# Antibody substitutions against rare lipoprotein A

The target is rare lipoprotein A from Enterobacterales.

Target sequence: MSAPAAAASGRFVVQVGAVSDQTRAQQYQQRLSQQFSVPGRVIQNGAVWRIQLGPFASKAEASALQQRLQTEAQLQSFIASAQ

Starting antibody Fv, with each chain numbered sequentially: VH: EVQLQQSGPELVQPGASVKISCKTSGYDFSDDIMHWVKQSHGKSLEWIGGINPESDRTSYKQSFKDKATLTVDKSSSTAYMELNSLTSEDSAVYYCATLWVFYWGQGTLVTVSA VL: DILLTQSPAILSVSPGERVSFSCRASQSLGEGLHWFQQRINGSPRLLIEYADHRHSGIPSRFSGSGSGTDFTLTINSVESEDIADYYCQQSSGLAITFGSGTKLEIK

Predicted starting complex, target first:
Amino acid sequence: MSAPAAAASGRFVVQVGAVSDQTRAQQYQQRLSQQFSVPGRVIQNGAVWRIQLGPFASKAEASALQQRLQTEAQLQSFIASAQ
Amino acid sequence: EVQLQQSGPELVQPGASVKISCKTSGYDFSDDIMHWVKQSHGKSLEWIGGINPESDRTSYKQSFKDKATLTVDKSSSTAYMELNSLTSEDSAVYYCATLWVFYWGQGTLVTVSA
Amino acid sequence: DILLTQSPAILSVSPGERVSFSCRASQSLGEGLHWFQQRINGSPRLLIEYADHRHSGIPSRFSGSGSGTDFTLTINSVESEDIADYYCQQSSGLAITFGSGTKLEIK
């Protein structure tokens, strides 16, 4: 699902985790979005809630965030399609 | 309910190939990495590789790059692993796992014997 | 490559005892370490996600702690059904690592 309309036409998201509890997932996403100054969302897939940051227009932008996540927060992630 | 249903056990001869399937339901197959894991009898879990079903991008542990090939069929929500040039060292239970490795298939026993 | 070192290889305890499993990572994982149980002939079962959050349906006797490179799984009162192998695990993008496992035996 894209972010708010004005900013949200990117094709890439950075998936930073999956959590079995929706409230915990929302708290993590909000904390990460504030820390890294990026939009984010939680999306259910089966019994887990995926934490995604973005969307981004390019893989290069997504990769830059991925590096920041590793170096600043020691978080592992992968790049996925926003859609 | 998230389900990962693997194909049944395989008894094969050395030098042969085997293709193991992992059919999924209860979640969006295209949105998460499918991982494959080997467990030899009495031994620990060993990651083989993973595949992104949307892009078909794969990643393999170095020791498995020439042994395993991962593919997907998005239309049937099924992942596959092919193991080639089988030897007795390939005898193991093989698992598929997804959703950040939180959900696992039941395992597929492969036995390689002369 | 991230290495996960579990110790000890075997824990042998009496029912009702408190037991702890150690997992040490070769580089910092933050909170990104998970614990799995595998009973004989079973698939791995998620116990603890993100170092200290018990997965739904897991008994309260299981708990996790730690961050960075040092992580601990604890069973505060071991039951006979807890006989199993226990693994720590991490994932990064398309790659994952398992620890070598710790076997829990009941005396």
């Amino acid at each position: 699902m894209s972010a708010p309309a004005a900013a949200a036409s990117g094709r890439f998201v950075v998936q930073v985790g999956a959590v079995s509890d929706q409230t915990r997932a929302q708290q993590y996403q909000q904390r990460l979005s504030q820390q890294f100054s990026v939009p984010g969302r939680v999306i259910q897939n089966g019994a887990v809630w995926r934490i995604q940051l973005g969307p981004f227009a390019s893989k290069a932008e997504a990769s830059a965030l991925q590096q920041r996540l590793q170096t600043e927060a020691q978080l592992q992630s992968f790049i996925a399609s926003a859609q | 309910e998230v389900q990962l249903q693997q194909s049944g056990p395989e008894l094969v001869q050395p030098g042969a190939s085997v293709k193991i399937s992992c059919k999924t339901s209860g979640y969006d197959f295209s949105d998460d990495i499918m991982h494959w894991v080997k467990q030899s009898h009495g031994k620990s879990l060993e990651w083989i590789g993973g595949i992104n079903p949307e892009s078909d991008r794969t990643s393999y542990k170095q020791s498995f790059k020439d042994k395993a090939t991962l593919t997907v069929d998005k239309s049937s929500s099924t992942a596959y692993m092919e193991l080639n040039s089988l030897t007795s060292e390939d005898s193991a239970v093989y698992y598929c796992a997804t959703l950040w490795v939180f959900y696992w298939g039941q395992g597929t026993l492969v036995t390689v014997s002369a | 490559d991230i290495l996960l070192t579990q110790s000890p290889a075997i824990l042998s305890v009496s029912p009702g005892e408190r037991v702890s499993f150690s997992c040490r990572a070769s580089q910092s994982l933050g909170e990104g370490l998970h614990w799995f149980q595998q009973r004989i002939n079973g698939s791995p079962r998620l116990l603890i996600e993100y170092a200290d959050h018990r997965h739904s349906g897991i008994p309260s006797r299981f708990s996790g702690s730690g961050s960075g490179t040092d992580f601990t799984l604890t069973i505060n009162s071991v039951e006979s059904e807890d006989i199993a192998d226990y693994y720590c695990q991490q994932s990064s993008g398309l790659a994952i690592t398992f620890g070598s496992g710790t076997k829990l035996e009941i005396k």

All structures and outcomes here are computed, and every statement about binding rests on a prediction rather than a measurement.

## Heavy-chain E54D and light-chain E31I

Heavy-chain E54, in CDR-H2, packs against target S81 and hydrogen-bonds to it. Light-chain E31, in CDR-L1, has no consistent contact. This mutant shortens the first and makes the second hydrophobic.

Predicted binding is weaker than for the starting design, which remains the current lead. The mutant has no reliable pose. Aspartate may reach the target less easily, but either substitution could be responsible.

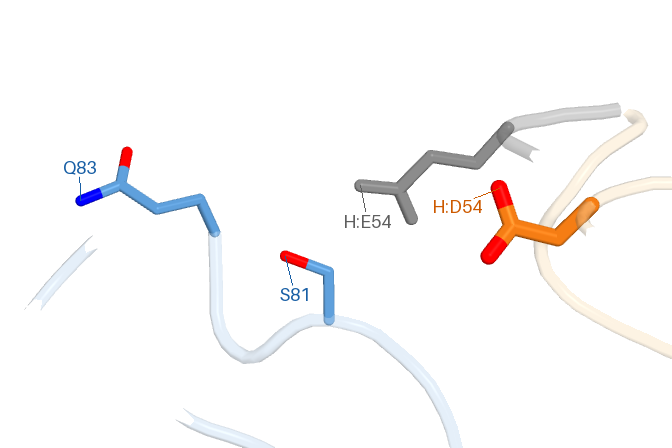
Heavy-chain E54D beside target S81 and Q83, with the old side chain gray, the new one orange and target residues blue. Here and below, any dashes link polar atoms that lie close in one sampled model; the text goes by what most predictions agree on, which may be fewer bonds.

## Heavy-chain L99G and light-chain S91L

Heavy-chain L99, in CDR-H3, rests against target N45 and V48, while light-chain S91, in CDR-L3, only grazes target Q76. One position loses its side chain and the other gains bulk.

The mutant scores below the current lead, and its placement on the target is uncertain. Glycine plausibly removes useful packing and loosens the loop, although the light-chain leucine could also interfere.

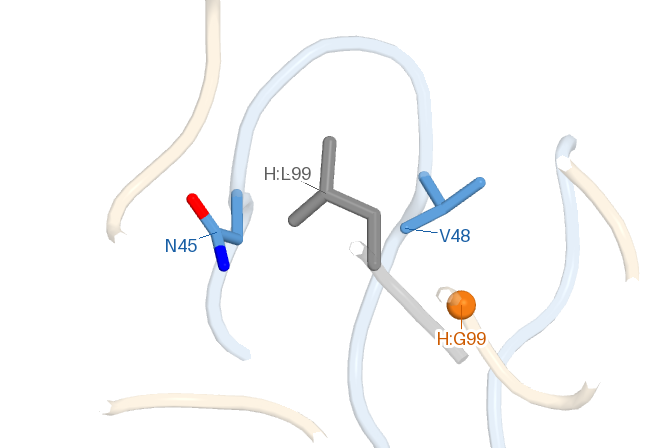
Heavy-chain L99G with target N45 and V48.

## Heavy-chain L99Y and W100D, and light-chain E49L

Next to heavy-chain L99, W100 lies over the target strand at V16, G17 and A18. Light-chain E49, a framework residue, hydrogen-bonds to target S20 and forms a salt bridge with target R24.

Together the substitutions are predicted to destabilize the complex, so none is kept. No dependable pose emerges. Replacing a broad ring with a small charge, and a bonding carboxylate with leucine, could each be costly, and the tyrosine's effect cannot be separated from theirs.

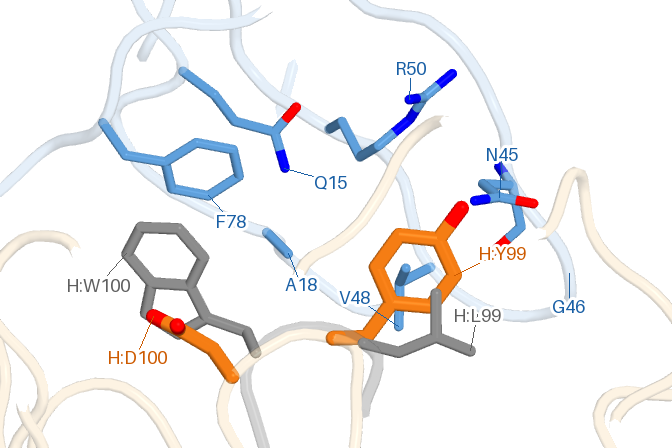
Heavy-chain W100D and L99Y laid onto the earlier design's pose, near target Q15, A18, N45, V48, R50 and F78.

## Heavy-chain D31S and F102H

Heavy-chain D31, in CDR-H1, packs against target R50 and forms a salt bridge with it. Heavy-chain F102, in CDR-H3, makes only glancing contact with target A18 and V48.

Predicted binding is stronger, and this mutant becomes the current lead. Heavy-chain S31 hydrogen-bonds to target N45 and R50 and makes a backbone hydrogen bond to target Q15, while heavy-chain H102 settles against target A18 and V48. Heavy-chain W100 and light-chain E49 add packing on target Q15 and V19, respectively, though heavy-chain Y103 eases off target A47. The smaller side chains may allow a closer fit that offsets the lost salt bridge, but this pair alone cannot apportion the credit.

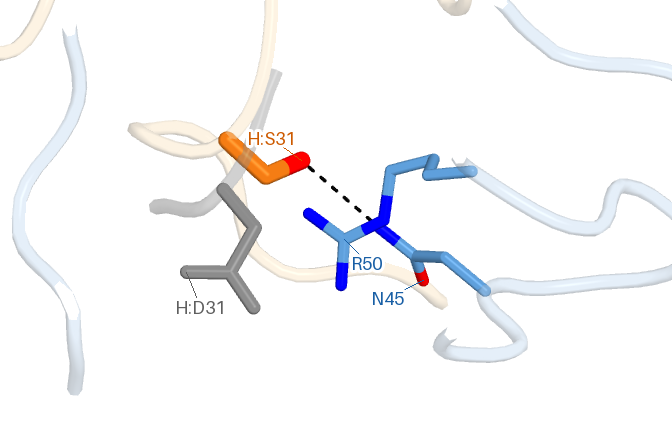
Heavy-chain D31S with target N45 and R50.

## Heavy-chain D28T and light-chain S92A and L94K

In the current lead, heavy-chain D28 of CDR-H1 just brushes target N45. In CDR-L3, light-chain S92 is similarly marginal at target Q76, and L94 has no regular partner.

The mutant is superior by the score, and all three substitutions carry forward. Heavy-chain T28 makes a backbone hydrogen bond to target N45. Light-chain A92 makes one to target Q70 and packs on target Q74, while light-chain K94 only skims target Q70 and Q76. Light-chain S56 also gains a backbone hydrogen bond to target S20. Since the new bonds use the backbone, the gain may reflect better loop placement more than any particular side chain.

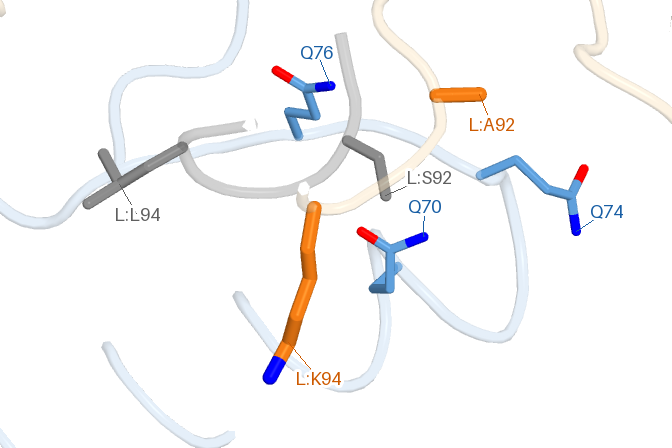
Light-chain S92A and L94K near target Q70, Q74 and Q76, with the old binder laid onto the new pose.

## Heavy-chain W100M

Heavy-chain W100 now covers target Q15 through A18, as well as F78. Methionine keeps the position hydrophobic but replaces the rings with a flexible chain.

The mutant scores far below the current lead and is set aside. It cannot be placed with confidence. Target G17 has no side chain, so this stretch probably offers a flat surface that suits a broad, rigid indole. Hydrophobicity alone appears insufficient.

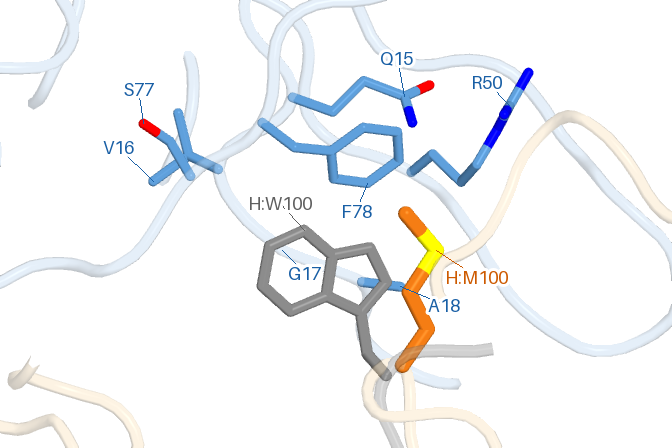
Heavy-chain W100M with target Q15 to A18, R50, S77 and F78.

## Heavy-chain Y103V

Heavy-chain Y103, at the end of CDR-H3, touches target A47 and V48 only lightly. Valine is smaller and branches close to the backbone.

Predicted binding is much weaker, and the tyrosine stays. No convincing pose is found, and such faint contacts do not explain so large a loss. The tyrosine may help support the loop that presents heavy-chain W100 and H102.

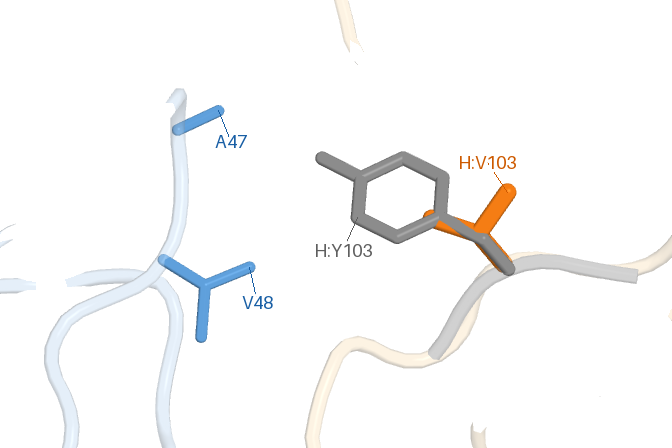
Heavy-chain Y103V with target A47 and V48.

## Light-chain H53Y

Light-chain H53, in CDR-L2, hydrogen-bonds to and packs against R24 on a target helix. Tyrosine offers a larger aromatic face.

This substitution is predicted to stabilize the complex, making the mutant the current lead. Light-chain Y53 gives up the hydrogen bond but packs on both target D21 and R24, and neighboring D52 gains a salt bridge with that arginine. Light-chain S91 now packs on target Q76, and light-chain A95 makes a backbone hydrogen bond to it. Meanwhile, light-chain S56 loses its bond to target S20, and light-chain A92 loses its contacts with target Q70 and Q74. Aromatic rings pack well against arginine, which may favor this reseating of the light chain.

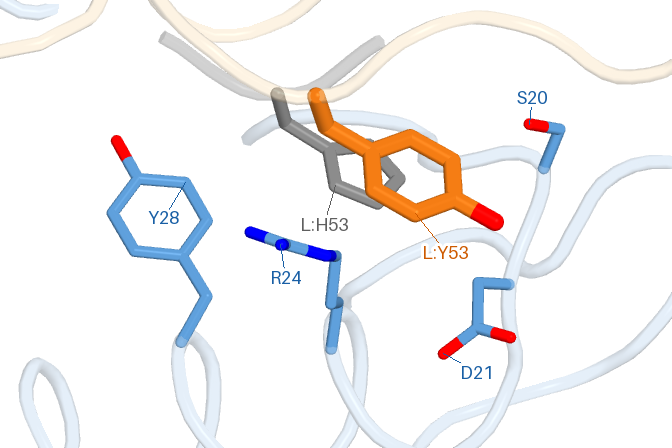
Light-chain H53Y with target S20, D21, R24 and Y28.

## Heavy-chain S31L, E54D and S55D

On the heavy chain, S31 hydrogen-bonds to target N45 and R50, E54 packs on target S81 and bonds to its backbone, and S55 has no lasting contact.

By the score, the mutant is greatly inferior, and the current lead stands. Heavy-chain L31 merely packs on target R50, and neither new aspartate holds a partner. Light-chain A92 regains target Q74, but light-chain Y50 and A95 lose their hydrogen bonds to target A18 and Q76. Leucine cannot replace the serine hydroxyl, which is one likely cost among several.

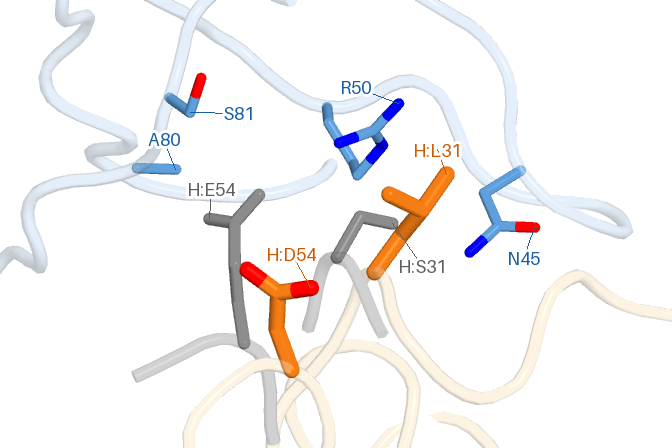
Heavy-chain S31L and E54D with target N45, R50, A80 and S81.

## Light-chain S91T

Light-chain S91 packs against Q76 in a target loop. Threonine keeps the hydroxyl and adds a methyl group.

Predicted binding becomes much weaker, so serine is retained. Light-chain T91 hardly reaches target Q76, and light-chain A95 loses its backbone hydrogen bond there. The extra branch may disturb the seating of CDR-L3. A need for a small residue would also fit the earlier mutant with leucine here.

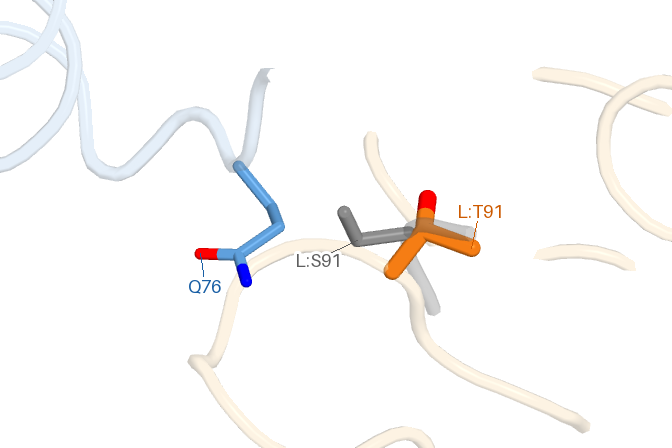
Light-chain S91T with target Q76.

## Heavy-chain S55D and light-chain A95R

Heavy-chain S55 has no steady partner, and light-chain A95 bonds to target Q76 through its backbone. Both substitutions introduce a charge.

The pair scores below the current lead and is not adopted. Heavy-chain D55 forms a salt bridge with target K59, and light-chain R95 preserves the backbone bond, so the contacts do not account for the decline. An added salt bridge does not guarantee a better design.

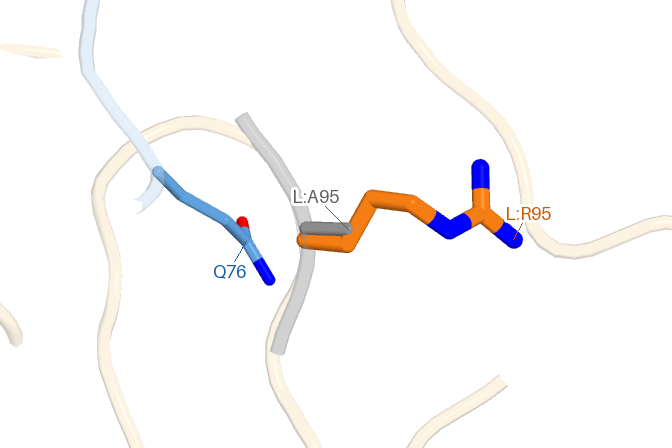
Light-chain A95R with target Q76.

## Heavy-chain W100H

Heavy-chain W100 spans target Q15 through A18 and F78. Histidine keeps an aromatic ring, though a smaller and more polar one.

The substitution is predicted to destabilize the complex severely, and tryptophan remains. As with methionine and aspartate here, the pose is unresolved. The shared explanation is probably that none of them covers the surface as the full indole does.

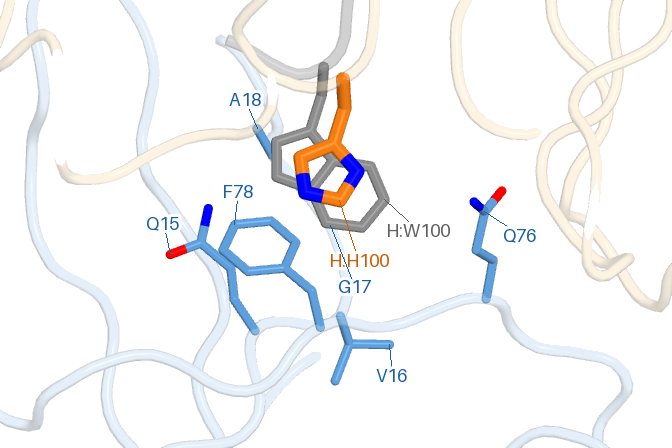
Heavy-chain W100H with target Q15 to A18, Q76 and F78.

## Heavy-chain S31L, D32N and E54D

Heavy-chain D32 hydrogen-bonds to target Q15 and N45 and forms a salt bridge with target R50. Here it loses its charge, while S31 beside it and E54, which contacts target S81, also change.

The mutant falls far below the current lead in score and is dropped. Heavy-chain N32 only grazes target N45, R50 and F78. Heavy-chain L31 packs on target R50 and makes a backbone hydrogen bond to target Q15, and heavy-chain D54 still bonds to target S81. Packing shifts elsewhere, and light-chain H55 loses a hydrogen bond to target S20. The weakened polar network around target R50 is a likely contributor.

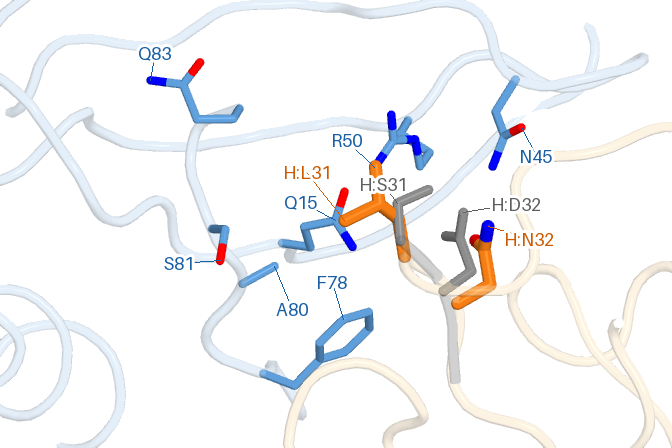
Heavy-chain S31L and D32N with target residues including Q15, N45, R50 and F78.

## Heavy-chain D32L, I33H and E54L

Heavy-chain D32 and E54 bond to the target at R50 and S81, respectively, while I33 packs on target F78. This mutant makes both acidic positions hydrophobic and the isoleucine position polar.

Predicted binding is far weaker, leaving the current lead unchanged. No trustworthy pose is obtained. Each substitution plausibly mismatches its partner, but their effects cannot be separated.

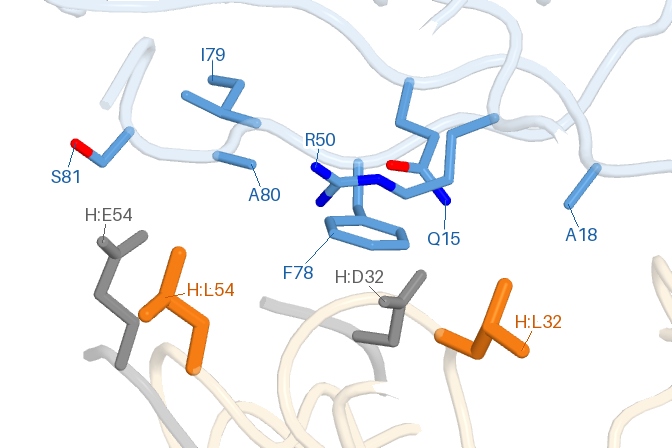
Heavy-chain D32L and E54L with target residues including Q15, R50, F78 and S81.

## Heavy-chain D32N and E54D

This mutant again alters heavy-chain D32, the partner of target Q15, N45 and R50, and E54, the partner of target S81. Heavy-chain S31 is left in place.

It is markedly inferior by the score and is not kept. Heavy-chain N32 only packs on target R50, and heavy-chain T28 and S31 lose their hydrogen bonds to the target, despite extra packing from heavy-chain L99 and Y103. Heavy-chain D54 still bonds to target S81. This points toward the charge at heavy-chain position 32 as an organizer of CDR-H1 contacts, though D32N is not tested alone.

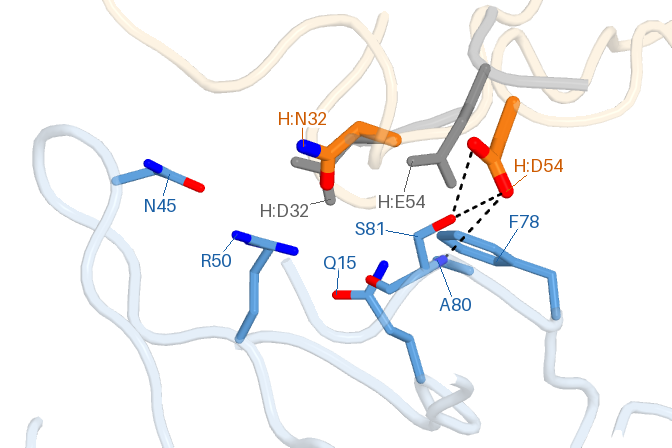
Heavy-chain D32N and E54D with target residues including Q15, N45, R50 and S81.

## Heavy-chain H102F

Heavy-chain H102 packs on target A18 and V48. This substitution restores the starting phenylalanine.

The reversion scores far below the current lead, so histidine stays. Heavy-chain F102 scarcely meets either residue. Heavy-chain S31 loses its bonds to target N45 and R50, and heavy-chain D32 loses its salt bridge. New contacts from heavy-chain Y103 to target A47 and from light-chain A92 to target Q76 do not compensate. This isolates a benefit of histidine in the current lead, perhaps because its smaller ring lets the heavy chain sit closer.

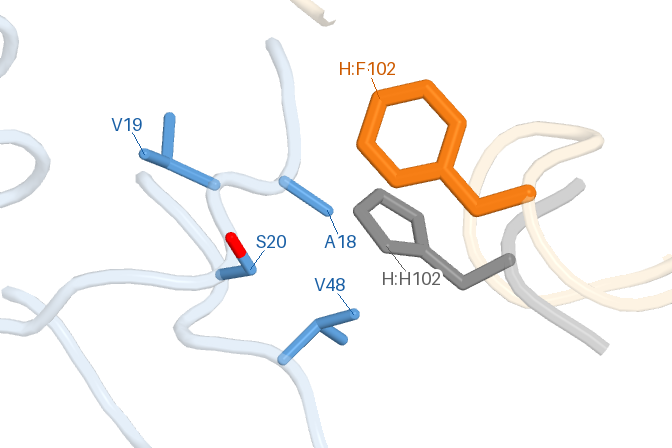
Heavy-chain H102F with target A18, V19, S20 and V48.

## The resulting design

The best design overall is the lead established by light-chain H53Y. It also carries heavy-chain D28T, D31S and F102H and light-chain S92A and L94K. It scores far above the start, and its predicted interface is moderately confident.

Final sequence: VH: EVQLQQSGPELVQPGASVKISCKTSGYTFSSDIMHWVKQSHGKSLEWIGGINPESDRTSYKQSFKDKATLTVDKSSSTAYMELNSLTSEDSAVYYCATLWVHYWGQGTLVTVSA VL: DILLTQSPAILSVSPGERVSFSCRASQSLGEGLHWFQQRINGSPRLLIEYADYRHSGIPSRFSGSGSGTDFTLTINSVESEDIADYYCQQSAGKAITFGSGTKLEIK

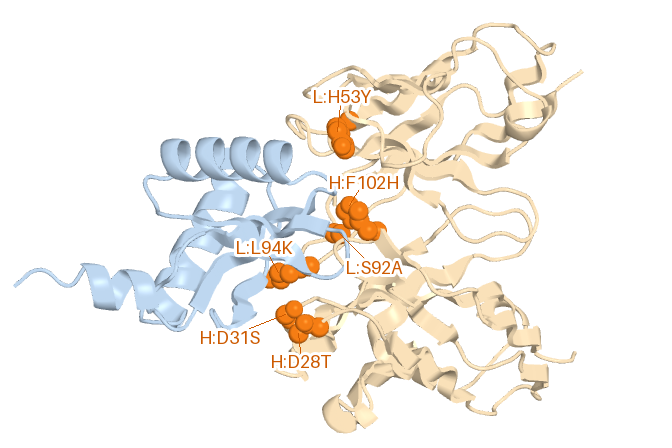
The final complex, with the target pale blue, the binder pale orange and side chains that differ from the start shown as orange spheres.

## What the predictions favor

On the heavy chain, the predictions favor tryptophan at 100 over target Q15 through A18 and F78, histidine at 102 against target A18 and V48, and tyrosine at 103. Around target N45 and R50, they favor a small hydrogen-bonding residue at heavy-chain 31 beside an aspartate at 32. Heavy-chain I33, E54 and L99 also look worth keeping, although they change only alongside other substitutions.

On the light chain, they favor tyrosine at 53 against target D21 and R24, and a small, unbranched serine at 91 beside target Q76. Light-chain E49, Y50 and D52 add polar bonds to target S20, A18 and R24, respectively.

The changes to avoid are shrinking heavy-chain W100 or Y103, restoring phenylalanine at heavy-chain 102, adding bulk at light-chain 91 and, with less certainty, removing the polar groups that face target R50.